Student: How does a helical minibinder grip a surface that mixes oily side chains with charged and polar loops? The target is a calcineurin-like phosphoesterase domain-containing protein from Bacteroidales.

Target sequence: MNKIYFTADLHFGHTNILKHQPNRLFAGENDSTKHDEWLLELWRNTVGKKDMIYILGDLTFLKSEGARLLLEKLPGRKYMVVGNHDGSIKAYRQYFMRFEDIIDLTVKPTLCPEIPENVMLTMCHYPMVTWNHKPYGSIMLHGHCHGKLDEYNASSPDLLFDVGIDGKLASKYGGFIPMEAIYAETMAKTGGLSTHQ

Starting binder: HLTRAERLQAEANRLEEELDAALDDEEARAGVARKVRRFVRRVERFLASPGDGSDEDRRQRRMLRIHLEAAKLMFRVAYGKSADDD

Predicted structure:
Amino acid sequence: MNKIYFTADLHFGHTNILKHQPNRLFAGENDSTKHDEWLLELWRNTVGKKDMIYILGDLTFLKSEGARLLLEKLPGRKYMVVGNHDGSIKAYRQYFMRFEDIIDLTVKPTLCPEIPENVMLTMCHYPMVTWNHKPYGSIMLHGHCHGKLDEYNASSPDLLFDVGIDGKLASKYGGFIPMEAIYAETMAKTGGLSTHQ
Amino acid sequence: HLTRAERLQAEANRLEEELDAALDDEEARAGVARKVRRFVRRVERFLASPGDGSDEDRRQRRMLRIHLEAAKLMFRVAYGKSADDD
């Protein structure tokens, strides 16, 4: 069966991320070459050709042709949630199954057998405080914050998770977050999804 | 020419970078806090103005409202107080 993964804030080609994110492998390096190779290997070792990956923004800082060449190297069916630094890949939307500001998705066990029930997701690059079907247990996935909201998200009753590469969830699951991990984290937080009031 | 909404989105991007850079520097953090409060006021003023009724304008305003609420949340987490009135 095909797997579903979530990530954000990879920042391919972004040397300045290495100066500002101490948790990132190769922090302090003067160029992004080793960092980008590490991310590419992580992706190739995680995402199979038929797997689905949702990228919740800030994929690459590479220039237009560099961005195109990168996209050709990344396996899997790619779904893009647009972030604040994604201008260079707008011209290459054909590499993505979806390319939107916000994605609402219901993941069913027929698509993801590792989950026992339907799971509603709202995906945005930015953390949201109100989202579609929030009272019915829809889960908010975001990036942007580079782990800085992890304590807030953990202590909040809201189903709000940072899937970015710099966050605690990425660290816990070895990089990209599989769908069953989102479900497990939700169960740990609430004891169960509520579809009833 | 960039629209007003596009200019405000670019400002949000720059403030995000400044906040990240200033997180461990208390003097820089005070300056960033003032910029975030000014940004919040500018976005609120823009959103209070009438739109042009287009689908693009509605989409841009929706995204700016999301930026605004995210900035307020991150400000509260970073500084322990509201960006709105103080």

Tutor: The binder's first helix offers polar groups to the target's Asn84, His144 and Lys148, while its third lays mostly nonpolar side chains along the target's Tyr126, Pro127, Met128, Leu149 and Tyr152. Every structure and outcome here comes from computational prediction rather than measurement. Each candidate is compared with the parent, the best design so far.

Student: Does K35L increase binding, decrease it or leave it unchanged?

Tutor: Predicted binding increases, so this becomes the parent. Neither lysine nor leucine at this second-helix position keeps contact with the target. Elsewhere, binder Gln9 gains a hydrogen bond to target Tyr126 and binder Met74 meets target Lys148, suggesting an indirect effect.

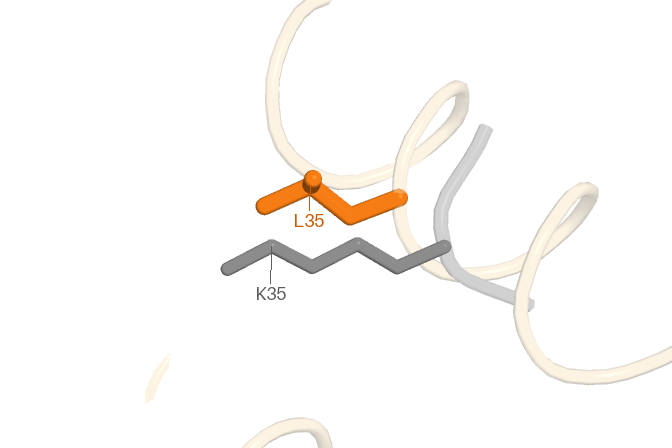
K35L, with no target residue close enough to draw; close-ups show old side chains in gray, new ones in orange and target residues in blue. Only one of the repeated predictions is pictured each time, with dashes for its possible hydrogen bonds; a bond that most other predictions lack is treated as absent in the text.

Student: Would E44D help or hurt?

Tutor: Neither, really, in the prediction. This second-helix acid shortens but keeps its charge, and neither version engages the target. The parent stays.

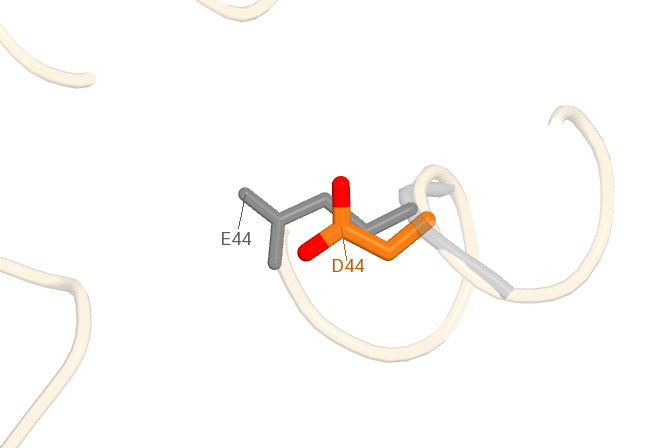
E44D, with no target residue in range.

Student: What is the expected outcome of E17Q?

Tutor: Probably unchanged binding. The first-helix glutamate has no lasting contact, and neutral glutamine only grazes target His85. The edit is dropped.

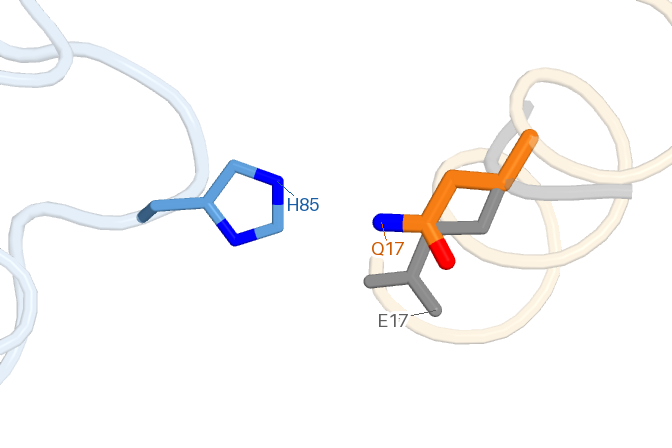
E17Q beside target His85.

Student: How would you classify the effect of H67R?

Tutor: As a predicted increase, and it is carried forward. In the third helix, histidine lies against target Tyr126 and hydrogen-bonds to it. Arginine gives up that bond but spans target Tyr126 and Asn84. Its long chain and flat, charged tip may suit an aromatic ring bordered by polar groups.

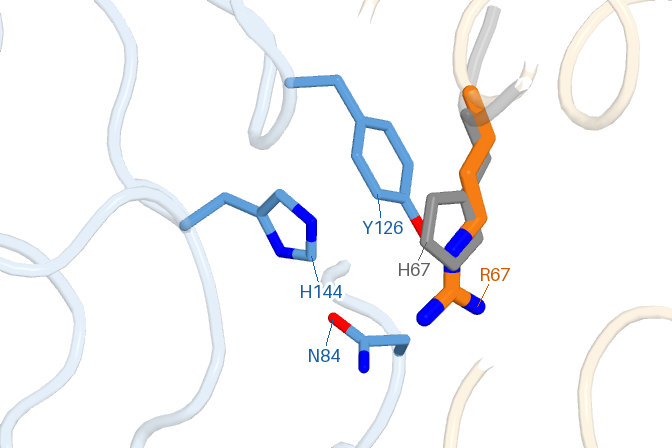
H67R with target Asn84, Tyr126 and His144.

Student: Does R59K/V77Y help or hurt?

Tutor: It is predicted to hurt, so the parent stands. In the third helix, Arg59 forms a salt bridge with target Asp101, which the shorter lysine loses. Val77 nestles against target Leu149 and Tyr152, whereas bulky tyrosine retains only Tyr152. Either loss could be responsible.

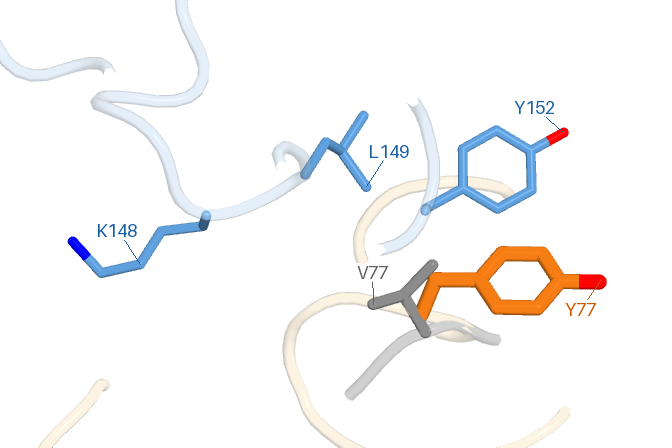
V77Y with target Lys148, Leu149 and Tyr152.

Student: What should I expect from N13D?

Tutor: Probably unchanged binding, so it is not kept. The first-helix asparagine hydrogen-bonds to target Asn84, including its backbone, and touches target His85. Aspartate, lacking the amide donor, loses the backbone bond but preserves the rest.

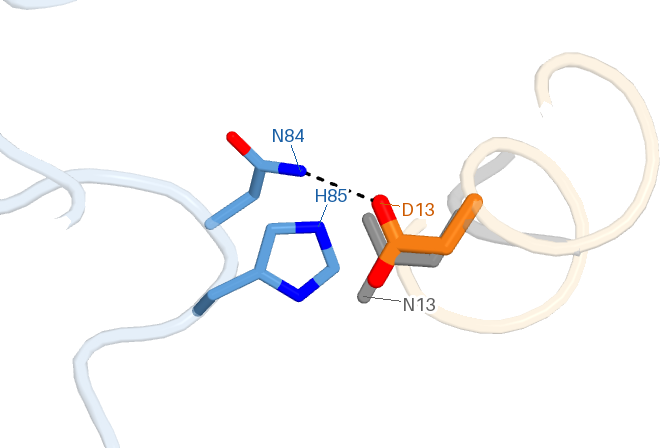
N13D with target Asn84 and His85.

Student: Is binding higher, lower or unchanged with R67Q/V77Q?

Tutor: Lower, by prediction, and both are discarded. Gln67 keeps target Tyr126 but not Asn84, while Gln77 keeps target Tyr152 but not Leu149. An amide may be a poor partner for leucine, but this pair cannot separate the effects.

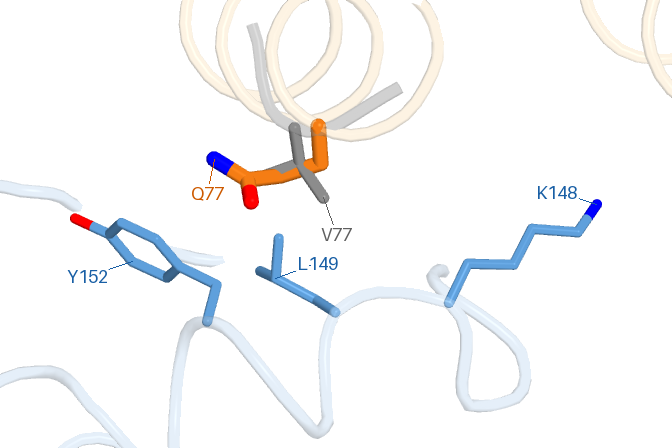
V77Q with target Lys148, Leu149 and Tyr152.

Student: Would E16Q/L73M help or hurt the interaction?

Tutor: It hurts predicted binding badly, and the parent remains. First-helix Gln16 still hydrogen-bonds to target His144, as glutamate does. At third-helix position 73, methionine leaves target Leu149, keeps Tyr152 and reaches Pro127, Met128, Val129 and Leu160. The binder shifts, and its Asp20 loses a salt bridge to target Lys148. The broader contact may reflect a poorer seating, though neither edit can be singled out.

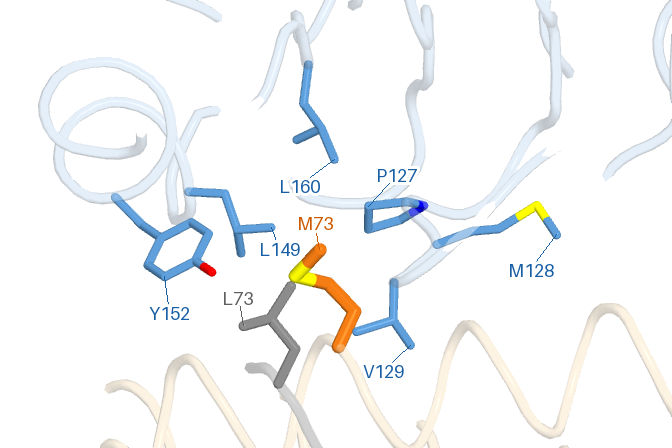
L73M with target Pro127, Met128, Val129, Leu149, Tyr152 and Leu160.

Student: What is the expected outcome of R67Q alone?

Tutor: Probably diminished binding, so arginine stays. Glutamine hydrogen-bonds to target Tyr126 but misses Asn84, and binder Asp20 loses its bridge to target Lys148. This edit could account for the R67Q/V77Q decline by itself, leaving V77Q unresolved.

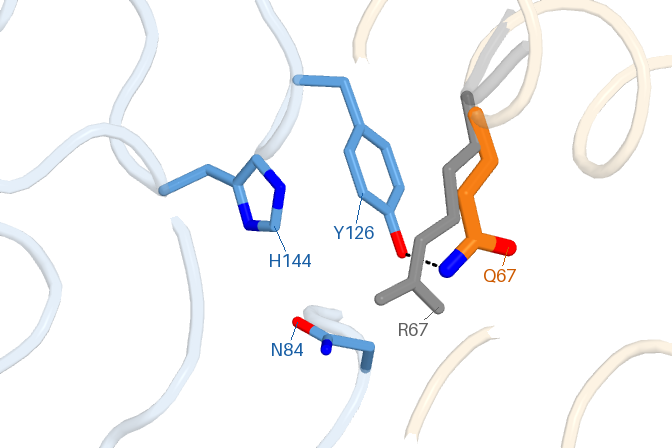
R67Q with target Asn84, Tyr126 and His144.

Student: Where does N13A fall: increased, decreased or unchanged?

Tutor: Unchanged in the prediction, and it is not adopted. Alanine gives up the contacts with target Asn84 and His85, while binder Glu16 switches its hydrogen bond from target His144 to Asn84. The binder's Asn13 seems dispensable, perhaps because this neighbor compensates.

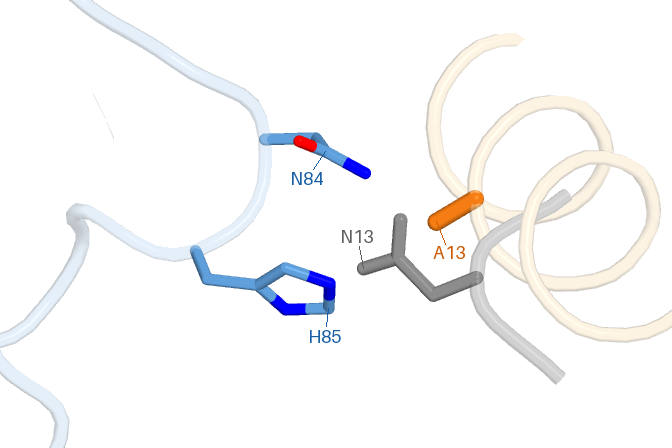
N13A with target Asn84 and His85.

Student: Is R67L a help or a hindrance?

Tutor: A predicted hindrance, so the parent holds. Leucine rests against target Tyr126 without reaching Asn84. Histidine, glutamine and leucine all touch that ring yet trail arginine, suggesting that length or positive charge matters.

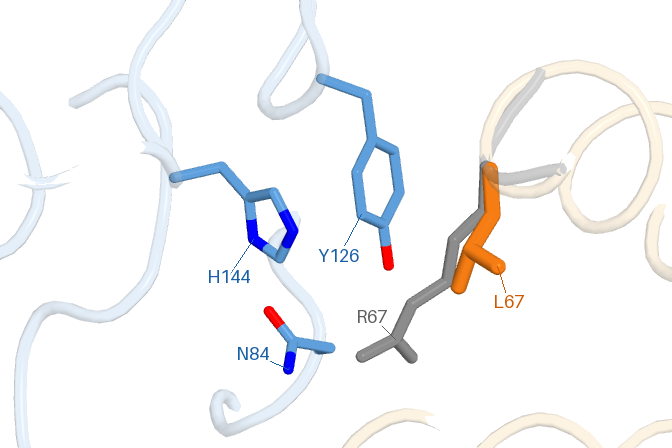
R67L with target Asn84, Tyr126 and His144.

Student: What outcome is expected for E16M/A70P?

Tutor: Probably greatly diminished binding, and the pair is rejected. No reliable bound arrangement emerges, so the new contacts are unknown. Methionine cannot reproduce binder Glu16's hydrogen bond to target His144, and proline may distort the third helix where Ala70 meets target Pro127. Either or both could be to blame.

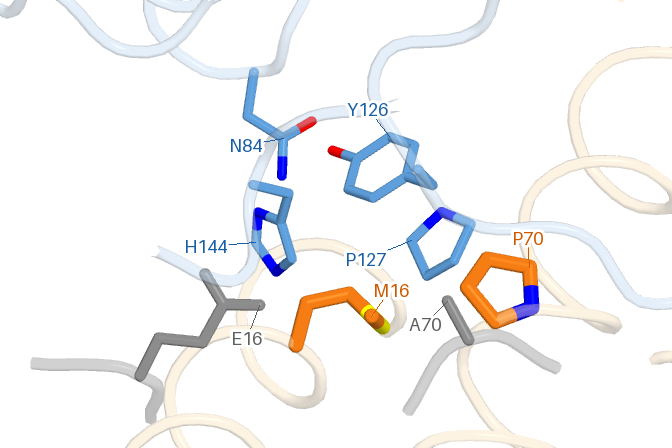
E16M/A70P with target Asn84, Tyr126, Pro127 and His144.

Student: Does A21I/L73F raise binding, lower it or leave it alone?

Tutor: Predicted binding is about the same, and the parent stays. First-helix Ile21 settles against target His20, which alanine only brushes. Phe73 retains target Leu149 and Tyr152 and adds Pro127, Val129 and Leu160, while binder Asn13 loses its contacts. The hydrophobic patch apparently has room for a ring, without net benefit in this pairing.

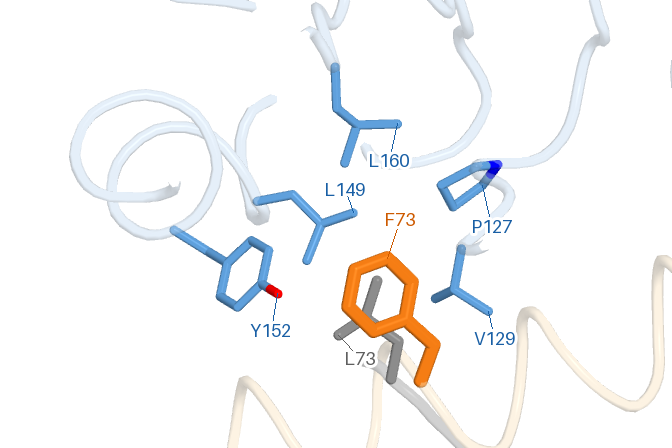
L73F with target Pro127, Val129, Leu149, Tyr152 and Leu160.

Student: Would L19I/A71L help or hurt?

Tutor: It is predicted to help, and becomes the parent. Neither position, in the first and third helices respectively, holds a target contact before or after. However, binder Leu73 now meets target Pro127, binder Met74 meets target Leu149, and binder Glu16 leans on target His144. The edits may adjust how the helices sit, though neither earns separate credit. Binder Arg67 also leaves target Asn84, so that contact seems unnecessary.

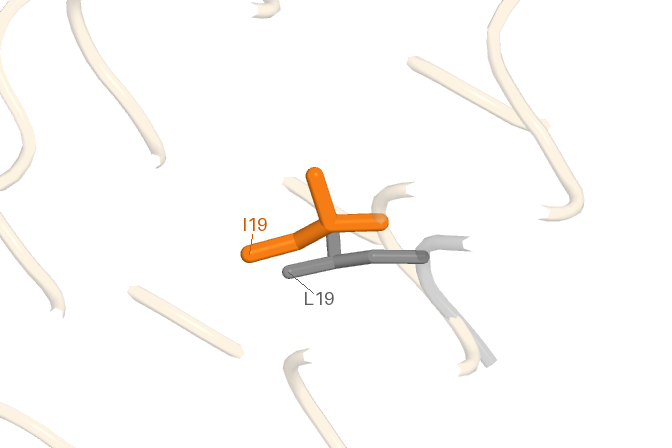
L19I, with the old binder overlaid on the new pose and no target residue in range.

Student: What do you expect from I66G?

Tutor: Probably much weaker binding, so isoleucine stays. It sits in the third helix against target Tyr126 and Met128, whereas glycine only skims target Tyr126 and Pro127. Removing the side chain likely leaves a hydrophobic gap and may loosen the helix.

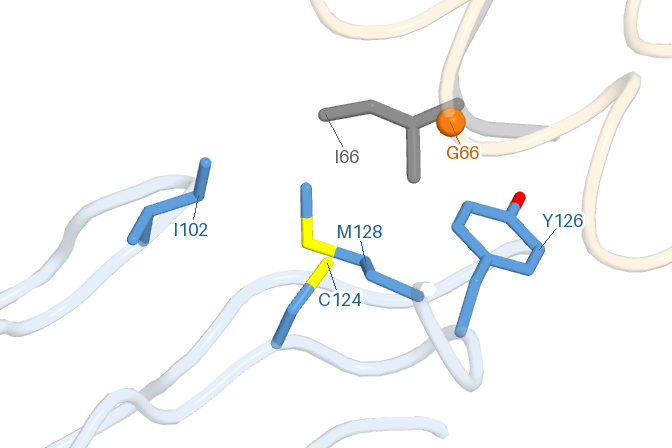
I66G with target Ile102, Cys124, Tyr126 and Met128.

Student: Which design is best overall?

Tutor: The one carrying L19I/K35L/H67R/A71L, which is predicted to bind far better than the start, with a confidently modelled interface.

Its sequence: HLTRAERLQAEANRLEEEIDAALDDEEARAGVARLVRRFVRRVERFLASPGDGSDEDRRQRRMLRIRLEALKLMFRVAYGKSADDD

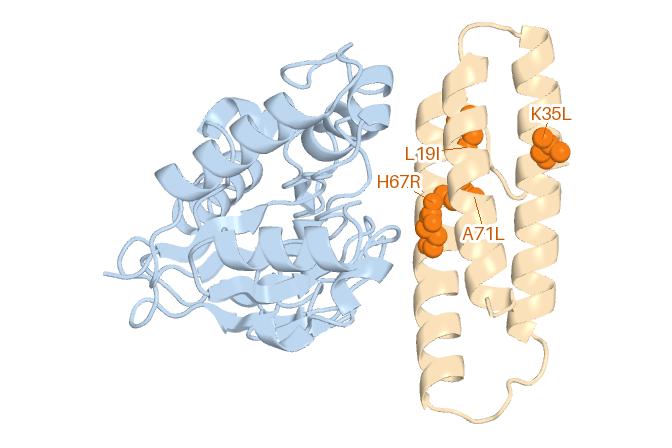
The final complex, with the target pale blue, the binder pale orange and side chains that differ from the start as orange spheres.

Student: So what does this target want from a binder?

Tutor: The predictions favor a hydrophobic third-helix face. Binder Ile66, against target Tyr126 and Met128, has the clearest support, with Arg67 the preferred residue tried beside that tyrosine. Binder Met63, Ala70, Leu73, Met74 and Val77 extend the face from target Ile102 past Pro127 to Leu149 and Tyr152, though none is tested alone.

Around it, the favored design pairs binder Glu16 with target His144, binder Asp20 with target Lys148, and binder Arg59 with target Asp101, the last now without a salt bridge. Binder positions 13, 17 and 44 tolerate the substitutions tried, while larger or rearranged nonpolar side chains off the interface may help indirectly.

The predictions argue against glycine at binder position 66 and glutamine or leucine at 67. Less certainly, since these edits come in pairs, they discourage replacing binder Glu16, Arg59 or Val77, or introducing proline at 70 or methionine at 73.